# Tuning a minibinder against Acinetobacter baumannii HscB

The binder covers a largely helical patch on the co-chaperone protein HscB homolog from Acinetobacter baumannii. The patch runs from a short loop along one face of the following helix and takes in part of a later helix. It presents phenylalanines, leucines and an isoleucine among polar and charged side chains.

Target sequence: MNHFELFNLPVALDIDLASLKSNFLSLQQQYHPDKAADKDQALIKSSEINQAFKTLSQVDSRAAYLLALKKQDHHLDQSISDFEFLQSALELREQLDEATSSEHLRTLRLEVQQWIDGLVREFKIDYSEEDWSEARDTVRKLRFFQRVLNDIDKAEDQLLDDEDSFDLDDDF

Starting design, a 74-residue minibinder with three helices: SDEGMTPKEREAKEELEIAISLLLQALGNDPEEARKVVEKIDEELKGVEDLEEYLRQKVQAVLDPVNKYLFSPN

Predicted complex (target, then binder):
């Protein structure tokens, strides 16, 4: 049973994330160790469910997992050598490091999402054509943008926490 | 100092120069470190017997820290 089947999802890069989350929460409730008759079996199943959810939740690990099902997931940690991509990625990192407003972070998020959307379309073509070398290159690039998207989330949370902390501190 | 290079050797050297530019960008603009890298590369090229192979291996070696920087958490 693969991770998609565990959550009653199609084996595809495009999945309904709301269904993934709903099925994850339902399975976690069903296999909660404190309420299970067989605690050892419940712990094993709960761990499996958590790992499967983590793998399918982000587009880069989901794409990597699709390659793993085809036994084509080797060398995914190899360095990206596409110079135009690396130049664009460095510029994006610089803009993220300099971002100090929610508006700037929102603009960066839209740009990152456009890159991800294009790479998702490319992965589907590579995967359907069994061009595994290109599919692996596309996964490496997806990994970068998913990391940036996570960093944008953290930067937005930091801005909100700083504002809330300022208001709650009453340093007046 | 590109005289006598084959087209493949020239292409590999151009790729190395681009990779170094990316690395310098990732490390910030330290003019002294940038100069040291450029000077070291020109010196190393003078003694190389298999120039194309050397240049291609150096491209990979330079791109590894660029990737490490890009994937580093903030």
């Amino acid at each position: 049973m693969n991770h998609f089947e565990l959550f009653n999802l199609p084996v595809a890069l495009d999945i309904d994330l709301a269904s993934l989350k709903s099925n994850f929460l339902s399975l976690q409730q069903q296999y909660h160790p404190d309420k299970a008759a067989d605690k050892d079996q419940a712990l094993i199943k709960s761990s499996e469910i958590n790992q499967a959810f983590k793998t399918l939740s982000q587009v880069d690990s989901r794409a990597a997992y699709l390659l793993a099902l085809k036994k084509q997931d080797h060398h995914l940690d190899q360095s990206i050598s596409d110079f135009e991509f690396l130049q664009s990625a460095l510029e994006l990192r610089e803009q993220l490091d300099e971002a100090t407003s929610s508006e700037h972070l929102r603009t960066l998020r839209l740009e990152v999402q456009q890159w991800i959307d294009g790479l998702v379309r490319e992965f589907k073509i590579d995967y359907s054509e069994e061009d595994w070398s290109e599919a692996r290159d596309t996964v490496r690039k997806l990994r970068f943008f998913q990391r940036v998207l996570n960093d944008i989330d953290k930067a937005e949370d930091q801005l909100l926490d700083d504002e809330d902390s300022f208001d709650l501190d009453d340093d007046f | 100092s590109d005289e006598g290079m084959t087209p493949k050797e020239r292409e590999a050297k151009e790729e190395l120069e681009i990779a170094i530019s990316l690395l310098l960008q990732a490390l910030g603009n330290d003019p002294e470190e940038a100069r040291k890298v450029v000077e070291k590369i020109d010196e190393e090229l003078k003694g190389v017997e298999d120039l194309e192979e050397y240049l291609r291996q150096k491209v990979q070696a330079v791109l590894d820290p660029v990737n490490k920087y890009l994937f580093s958490p903030n």

On binder helix 1, E15 and I18 rest against target F83, while L22 and Q25 meet the surface around target Q87 and L90. On binder helix 3, L63, D64 and N67 follow the target's S79–S81 loop, and L70 and F71 reach target F144. The binder's tail hydrogen-bonds to target R93 and D97.

All structures and binding effects described here are computed, and none has been measured. Each variant is made from and compared with the current lead, which at first is the starting design.

## 1. L22K

L22K, in binder helix 1, is predicted to be strongly deleterious. The leucine lies against target L86, Q87 and L90, whereas the lysine variant has no reliable placement on the target. The likely problem is a charge beside two target leucines, which cannot compensate for the water it would give up.

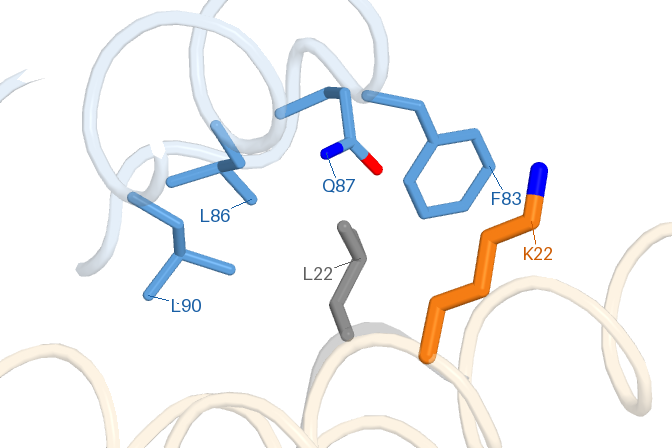
L22K overlaid on the earlier pose, with the old side chain in gray, the new one in orange and target F83, L86, Q87 and L90 in blue. Throughout, dashed lines are the polar contacts of just the one model drawn; the description keeps to bonds found in a majority of the models.

## 2. A19V/L63F

A19V/L63F comes out far behind in the prediction. Binder A19, in helix 1, only grazes target F83, while L63, in helix 3, sits against target S81, F83 and L86. The variant yields no dependable complex. Both substitutions add nonpolar bulk near F83, so crowding is plausible, but neither can be blamed alone.

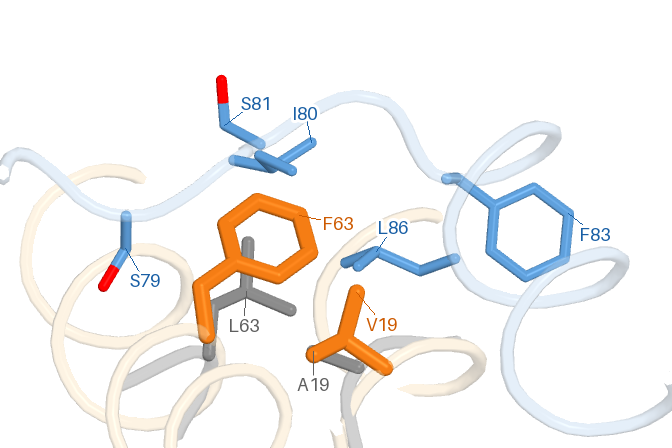
A19V/L63F with target S79, I80, S81, F83 and L86.

## 3. L70S

With L70S, in binder helix 3, the modelled interaction gets much weaker. The leucine nestles among target A89, L90 and F144, and its backbone hydrogen-bonds to target R93. With serine, no convincing binding mode emerges. Serine could make the same backbone bond, which points to the missing nonpolar side chain as the cause.

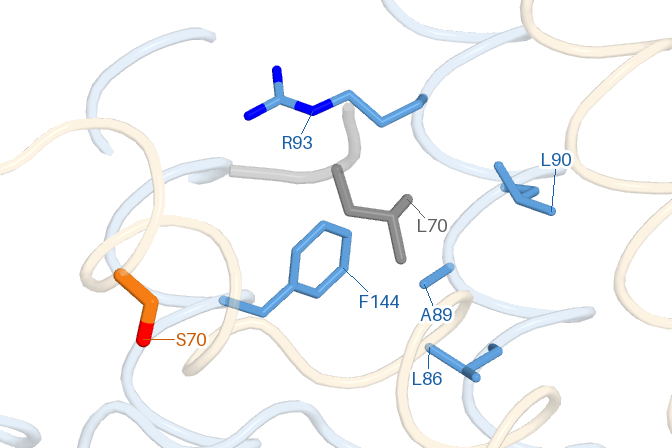
L70S superimposed on the earlier pose, with target L86, A89, L90, R93 and F144.

## 4. L70E

The L70E variant is predicted to bind far more weakly. Its position on the target is uncertain, so nothing can be said to replace leucine's contacts with target A89, L90 and F144. Glutamate is longer than serine but charged, and together the two results suggest that this site needs hydrophobic character as well as reach.

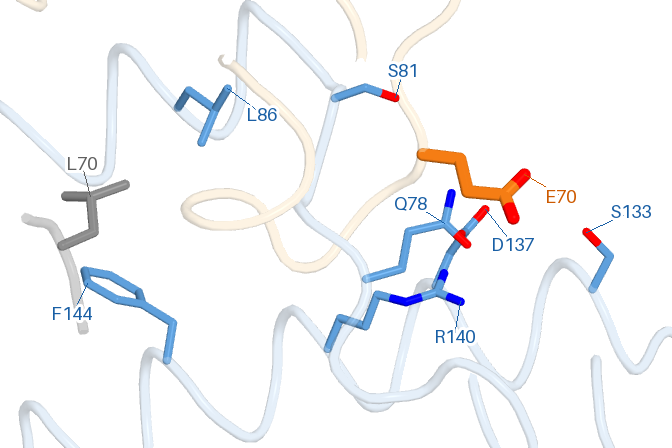
L70E overlaid on the earlier pose, with target residues including L86, D137, R140 and F144.

## 5. I18K/F71R

I18K/F71R is predicted to be highly deleterious. In binder helix 1, K18 still leans on target F83, as isoleucine does. In helix 3, F71 packs against target I80, R143 and F144. R71 trades this packing for hydrogen bonds to the backbone of target D77 and Q78, while keeping its own backbone bond to target R147.

Binder L22 also gains contact with target F83, and binder N74 packs against target R93. The new contacts may be poor compensation for the aromatic ring, although I18K could share the cost.

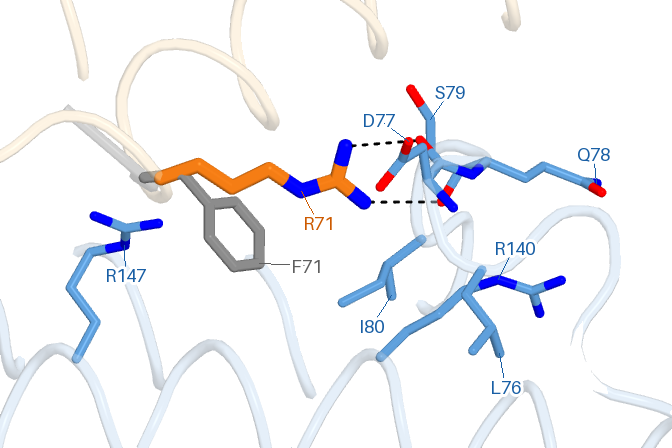
F71R with target residues including D77, Q78, I80 and R147.

## 6. N67L

N67L, in binder helix 3, falls far behind the current lead in the prediction. Asparagine fits against target S79 and I80 and hydrogen-bonds to the I80 backbone. The leucine variant cannot be placed with confidence. Leucine is similar in size but has no polar side-chain group, suggesting that the hydrogen bond helps locate the binder on this loop.

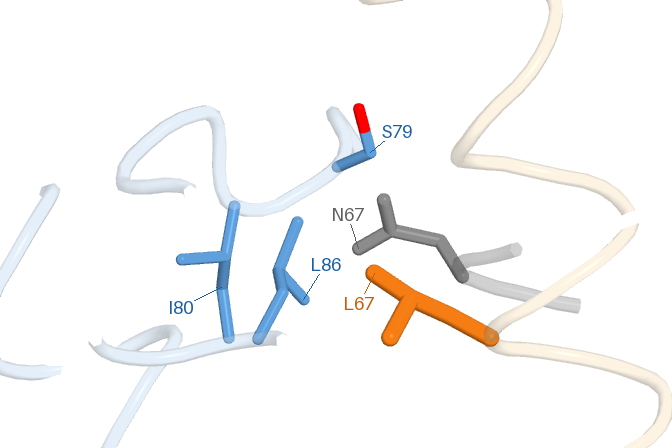
N67L beside target S79, I80 and L86.

## 7. E44I/F71M

E44I/F71M makes the modelled interaction much weaker. Binder E44, in helix 2, has no consistent target contact, while F71 lies against target I80, R143 and F144. No trustworthy bound arrangement emerges for the variant. Flexible methionine may be a poor replacement for a flat ring, but an indirect effect of E44I cannot be excluded.

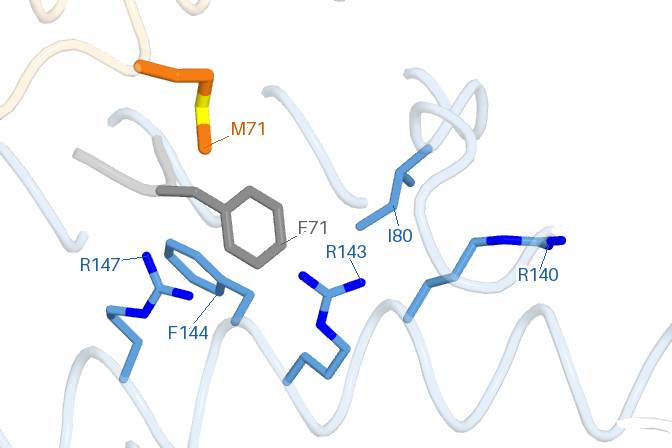
F71M superimposed on the earlier pose, with target I80, R140, R143, F144 and R147.

## 8. L51K

The L51K variant is predicted to bind much more tightly and becomes the current lead. Neither side chain at this helix 3 position makes lasting contact with the target. Elsewhere, binder Q25 gains packing against target E94, and binder P73 against target R93. Binder L22 loses contact with target L90, and the hydrogen bonds from binder Q25 to target Q87 and from the binder's S72 backbone to target R93 disappear.

This mixed exchange does not explain so large a gain. Lysine might suit the binder's own surface better, but that is conjecture.

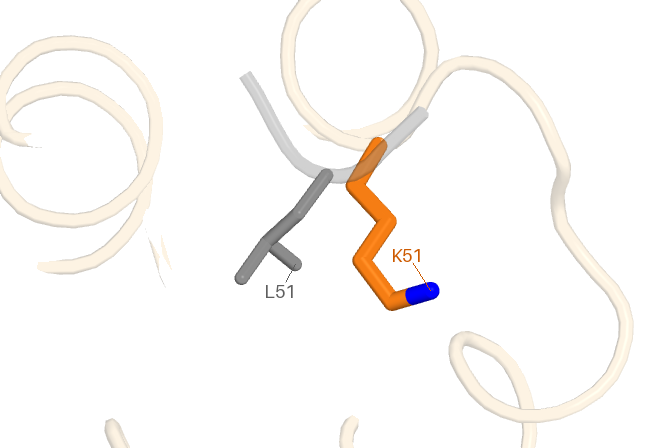
L51K, with no target residue near enough to be drawn.

## 9. E15R/L22H

Added to the L51K lead, E15R/L22H comes out far behind in the prediction. In binder helix 1, R15 keeps glutamate's contact with target F83. H22, however, only brushes target Q87, where leucine packs against both L86 and Q87.

Binder A19 and L23 now meet target F83, and L23 also meets target L86, while binder Q25 loses target L90 and E94. This pattern suggests that helix 1 shifts, perhaps because of the histidine, though the substitutions are not tested separately.

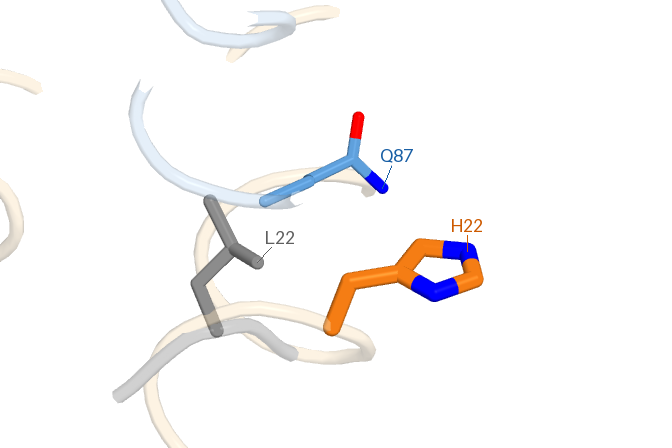
L22H and target Q87, with the earlier binder overlaid on the new pose.

## 10. L22K

In the L51K background, L22K is predicted to be strongly deleterious. Lysine gives up leucine's packing against target L86 and Q87 and merely skims Q87. Target F83 exchanges binder E15 and I18 for A19 and L23, and target L90 exchanges binder Q25 for A26. Helix 1 appears to slide rather than bury the charge. The same substitution has now fared badly in two backgrounds, supporting a preference for a nonpolar residue here.

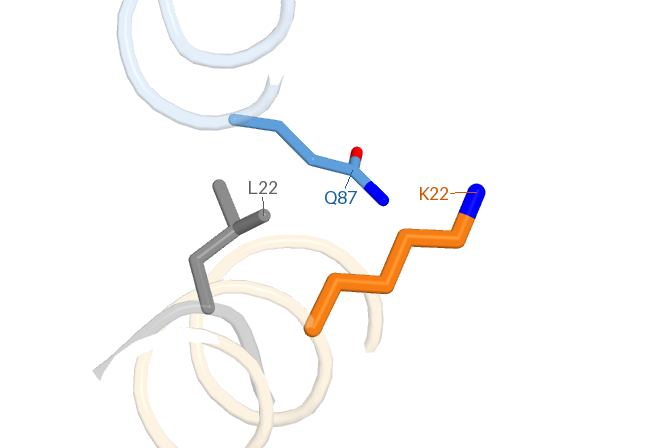
L22K and target Q87, with the earlier binder superimposed on the new pose.

## 11. G47N

G47N is predicted to be about neutral and is not carried forward. This binder loop position has no stable target contact as either glycine or asparagine, which may be why it tolerates the change. Binder L22 regains target L90, while binder Q25 and L70 lose packing against target E94 and R93, respectively. Contacts can evidently shuffle with little net effect.

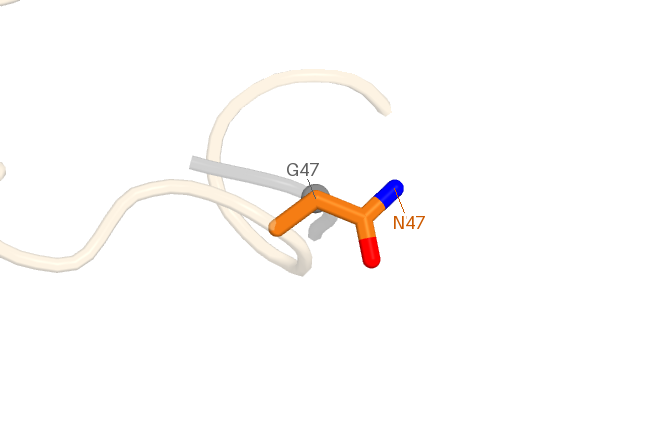
G47N, with no target residue within drawing range.

## 12. I18W/N67G

With I18W/N67G, the modelled interaction becomes far weaker. In the lead, binder I18 touches target F83, and N67 holds the target loop at S79 and I80. The variant has no well-defined bound position. Tryptophan may crowd F83, while glycine removes the side-chain amide and can loosen a helix. Either substitution could be responsible.

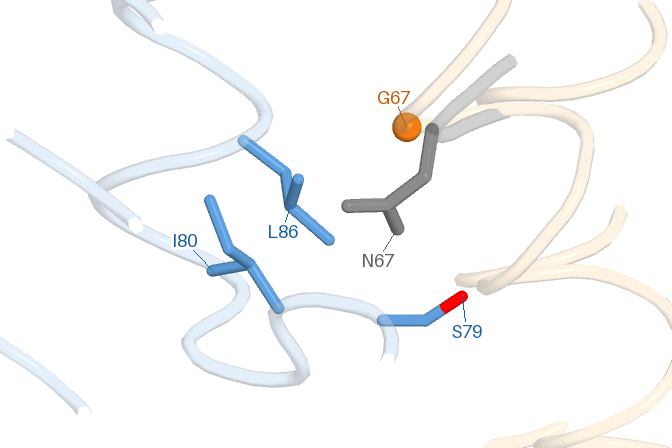
N67G overlaid on the earlier pose, with target S79, I80 and L86.

## 13. A26F/N67D

The A26F/N67D variant is predicted to bind much more weakly. Binder A26, in helix 1, has only marginal contact with target L90, and N67 bonds to the backbone of target I80. The new complex is too uncertain to show what replaces them. Aspartate resembles asparagine in shape but cannot normally donate a side-chain hydrogen bond, a limitation shared with leucine and glycine. That fits every variant at position 67, although the bulk of F26 may also matter.

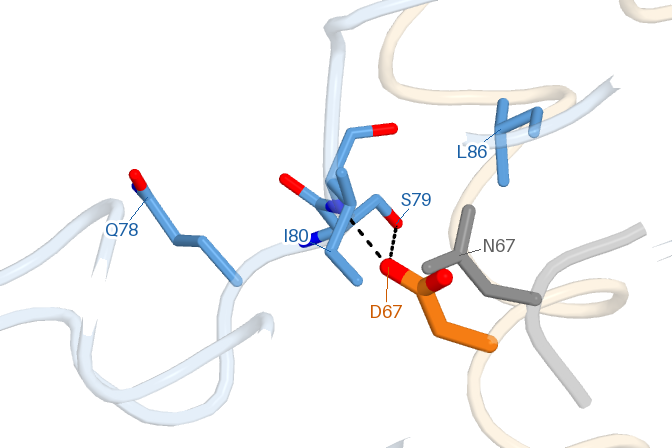
N67D with target Q78, S79, I80 and L86.

## 14. A19H

A19H, in binder helix 1, trails the current lead by a wide margin in the prediction. Alanine lightly touches target F83, and histidine instead grazes target S81. Binder L22 gains contact with F83, but binder E15 loses it, and binder Q25 loses packing against target L90 and E94. A larger side chain may disturb the seating of the helix, a reading also consistent with A19V/L63F.

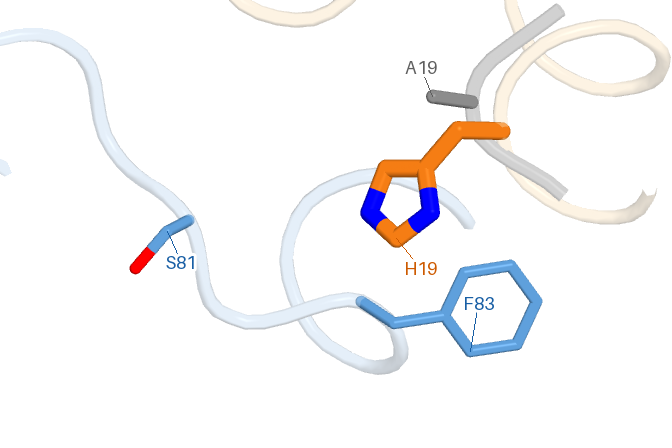
A19H beside target S81 and F83.

## 15. E17D/P65V

E17D/P65V comes out ahead in the prediction, and both substitutions join the lead. Neither binder position, 17 in helix 1 or 65 in helix 3, holds a steady target contact before or after. Binder L22 adds packing against target F83 and L90, while binder L70 loses its packing against target R93. Replacing a proline could relax helix 3 and let the binder settle differently, but the contacts do not establish this, and neither substitution can take sole credit.

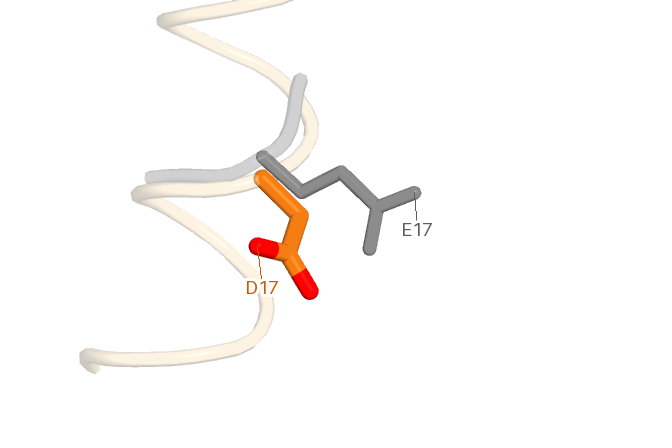
E17D, with no target residue close enough to appear.

## The resulting design and what the target favors

The best design overall carries E17D/L51K/P65V. It is predicted to bind much more tightly than the starting design, with a confidently modelled interface.

Final sequence: SDEGMTPKEREAKEELDIAISLLLQALGNDPEEARKVVEKIDEELKGVEDKEEYLRQKVQAVLDVVNKYLFSPN

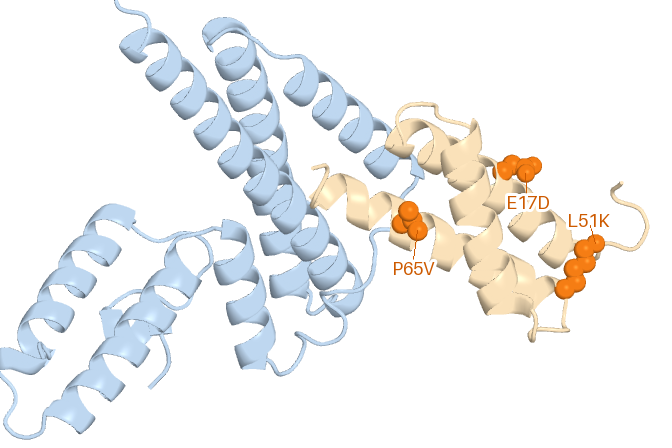
The whole final complex, with the target in pale blue, the binder in pale orange and the E17D/L51K/P65V side chains as orange spheres.

The predictions favor a hydrophobic core at the interface. Binder L22 spans target F83, L86, Q87 and L90, and binder L70 sits against target A89, L90 and F144. Single substitutions support keeping leucine at both. An aromatic F71 against target I80, R143 and F144, and aliphatic I18 and L63 beside target F83, also appear preferred, though that evidence comes only from paired substitutions.

Around this core, the predictions favor a small side chain at binder position 19 and asparagine at position 67, bonded to the backbone of target I80. Binder Q25 hydrogen-bonds to target Q87 and E94, and binder D64 to target S79, but neither position is varied here.

The changes to avoid are polar or charged residues at binder positions 22 and 70, added bulk at 19 and loss of the amide at 67. The predicted gains come from leaving the contact residues intact and changing positions outside the interface.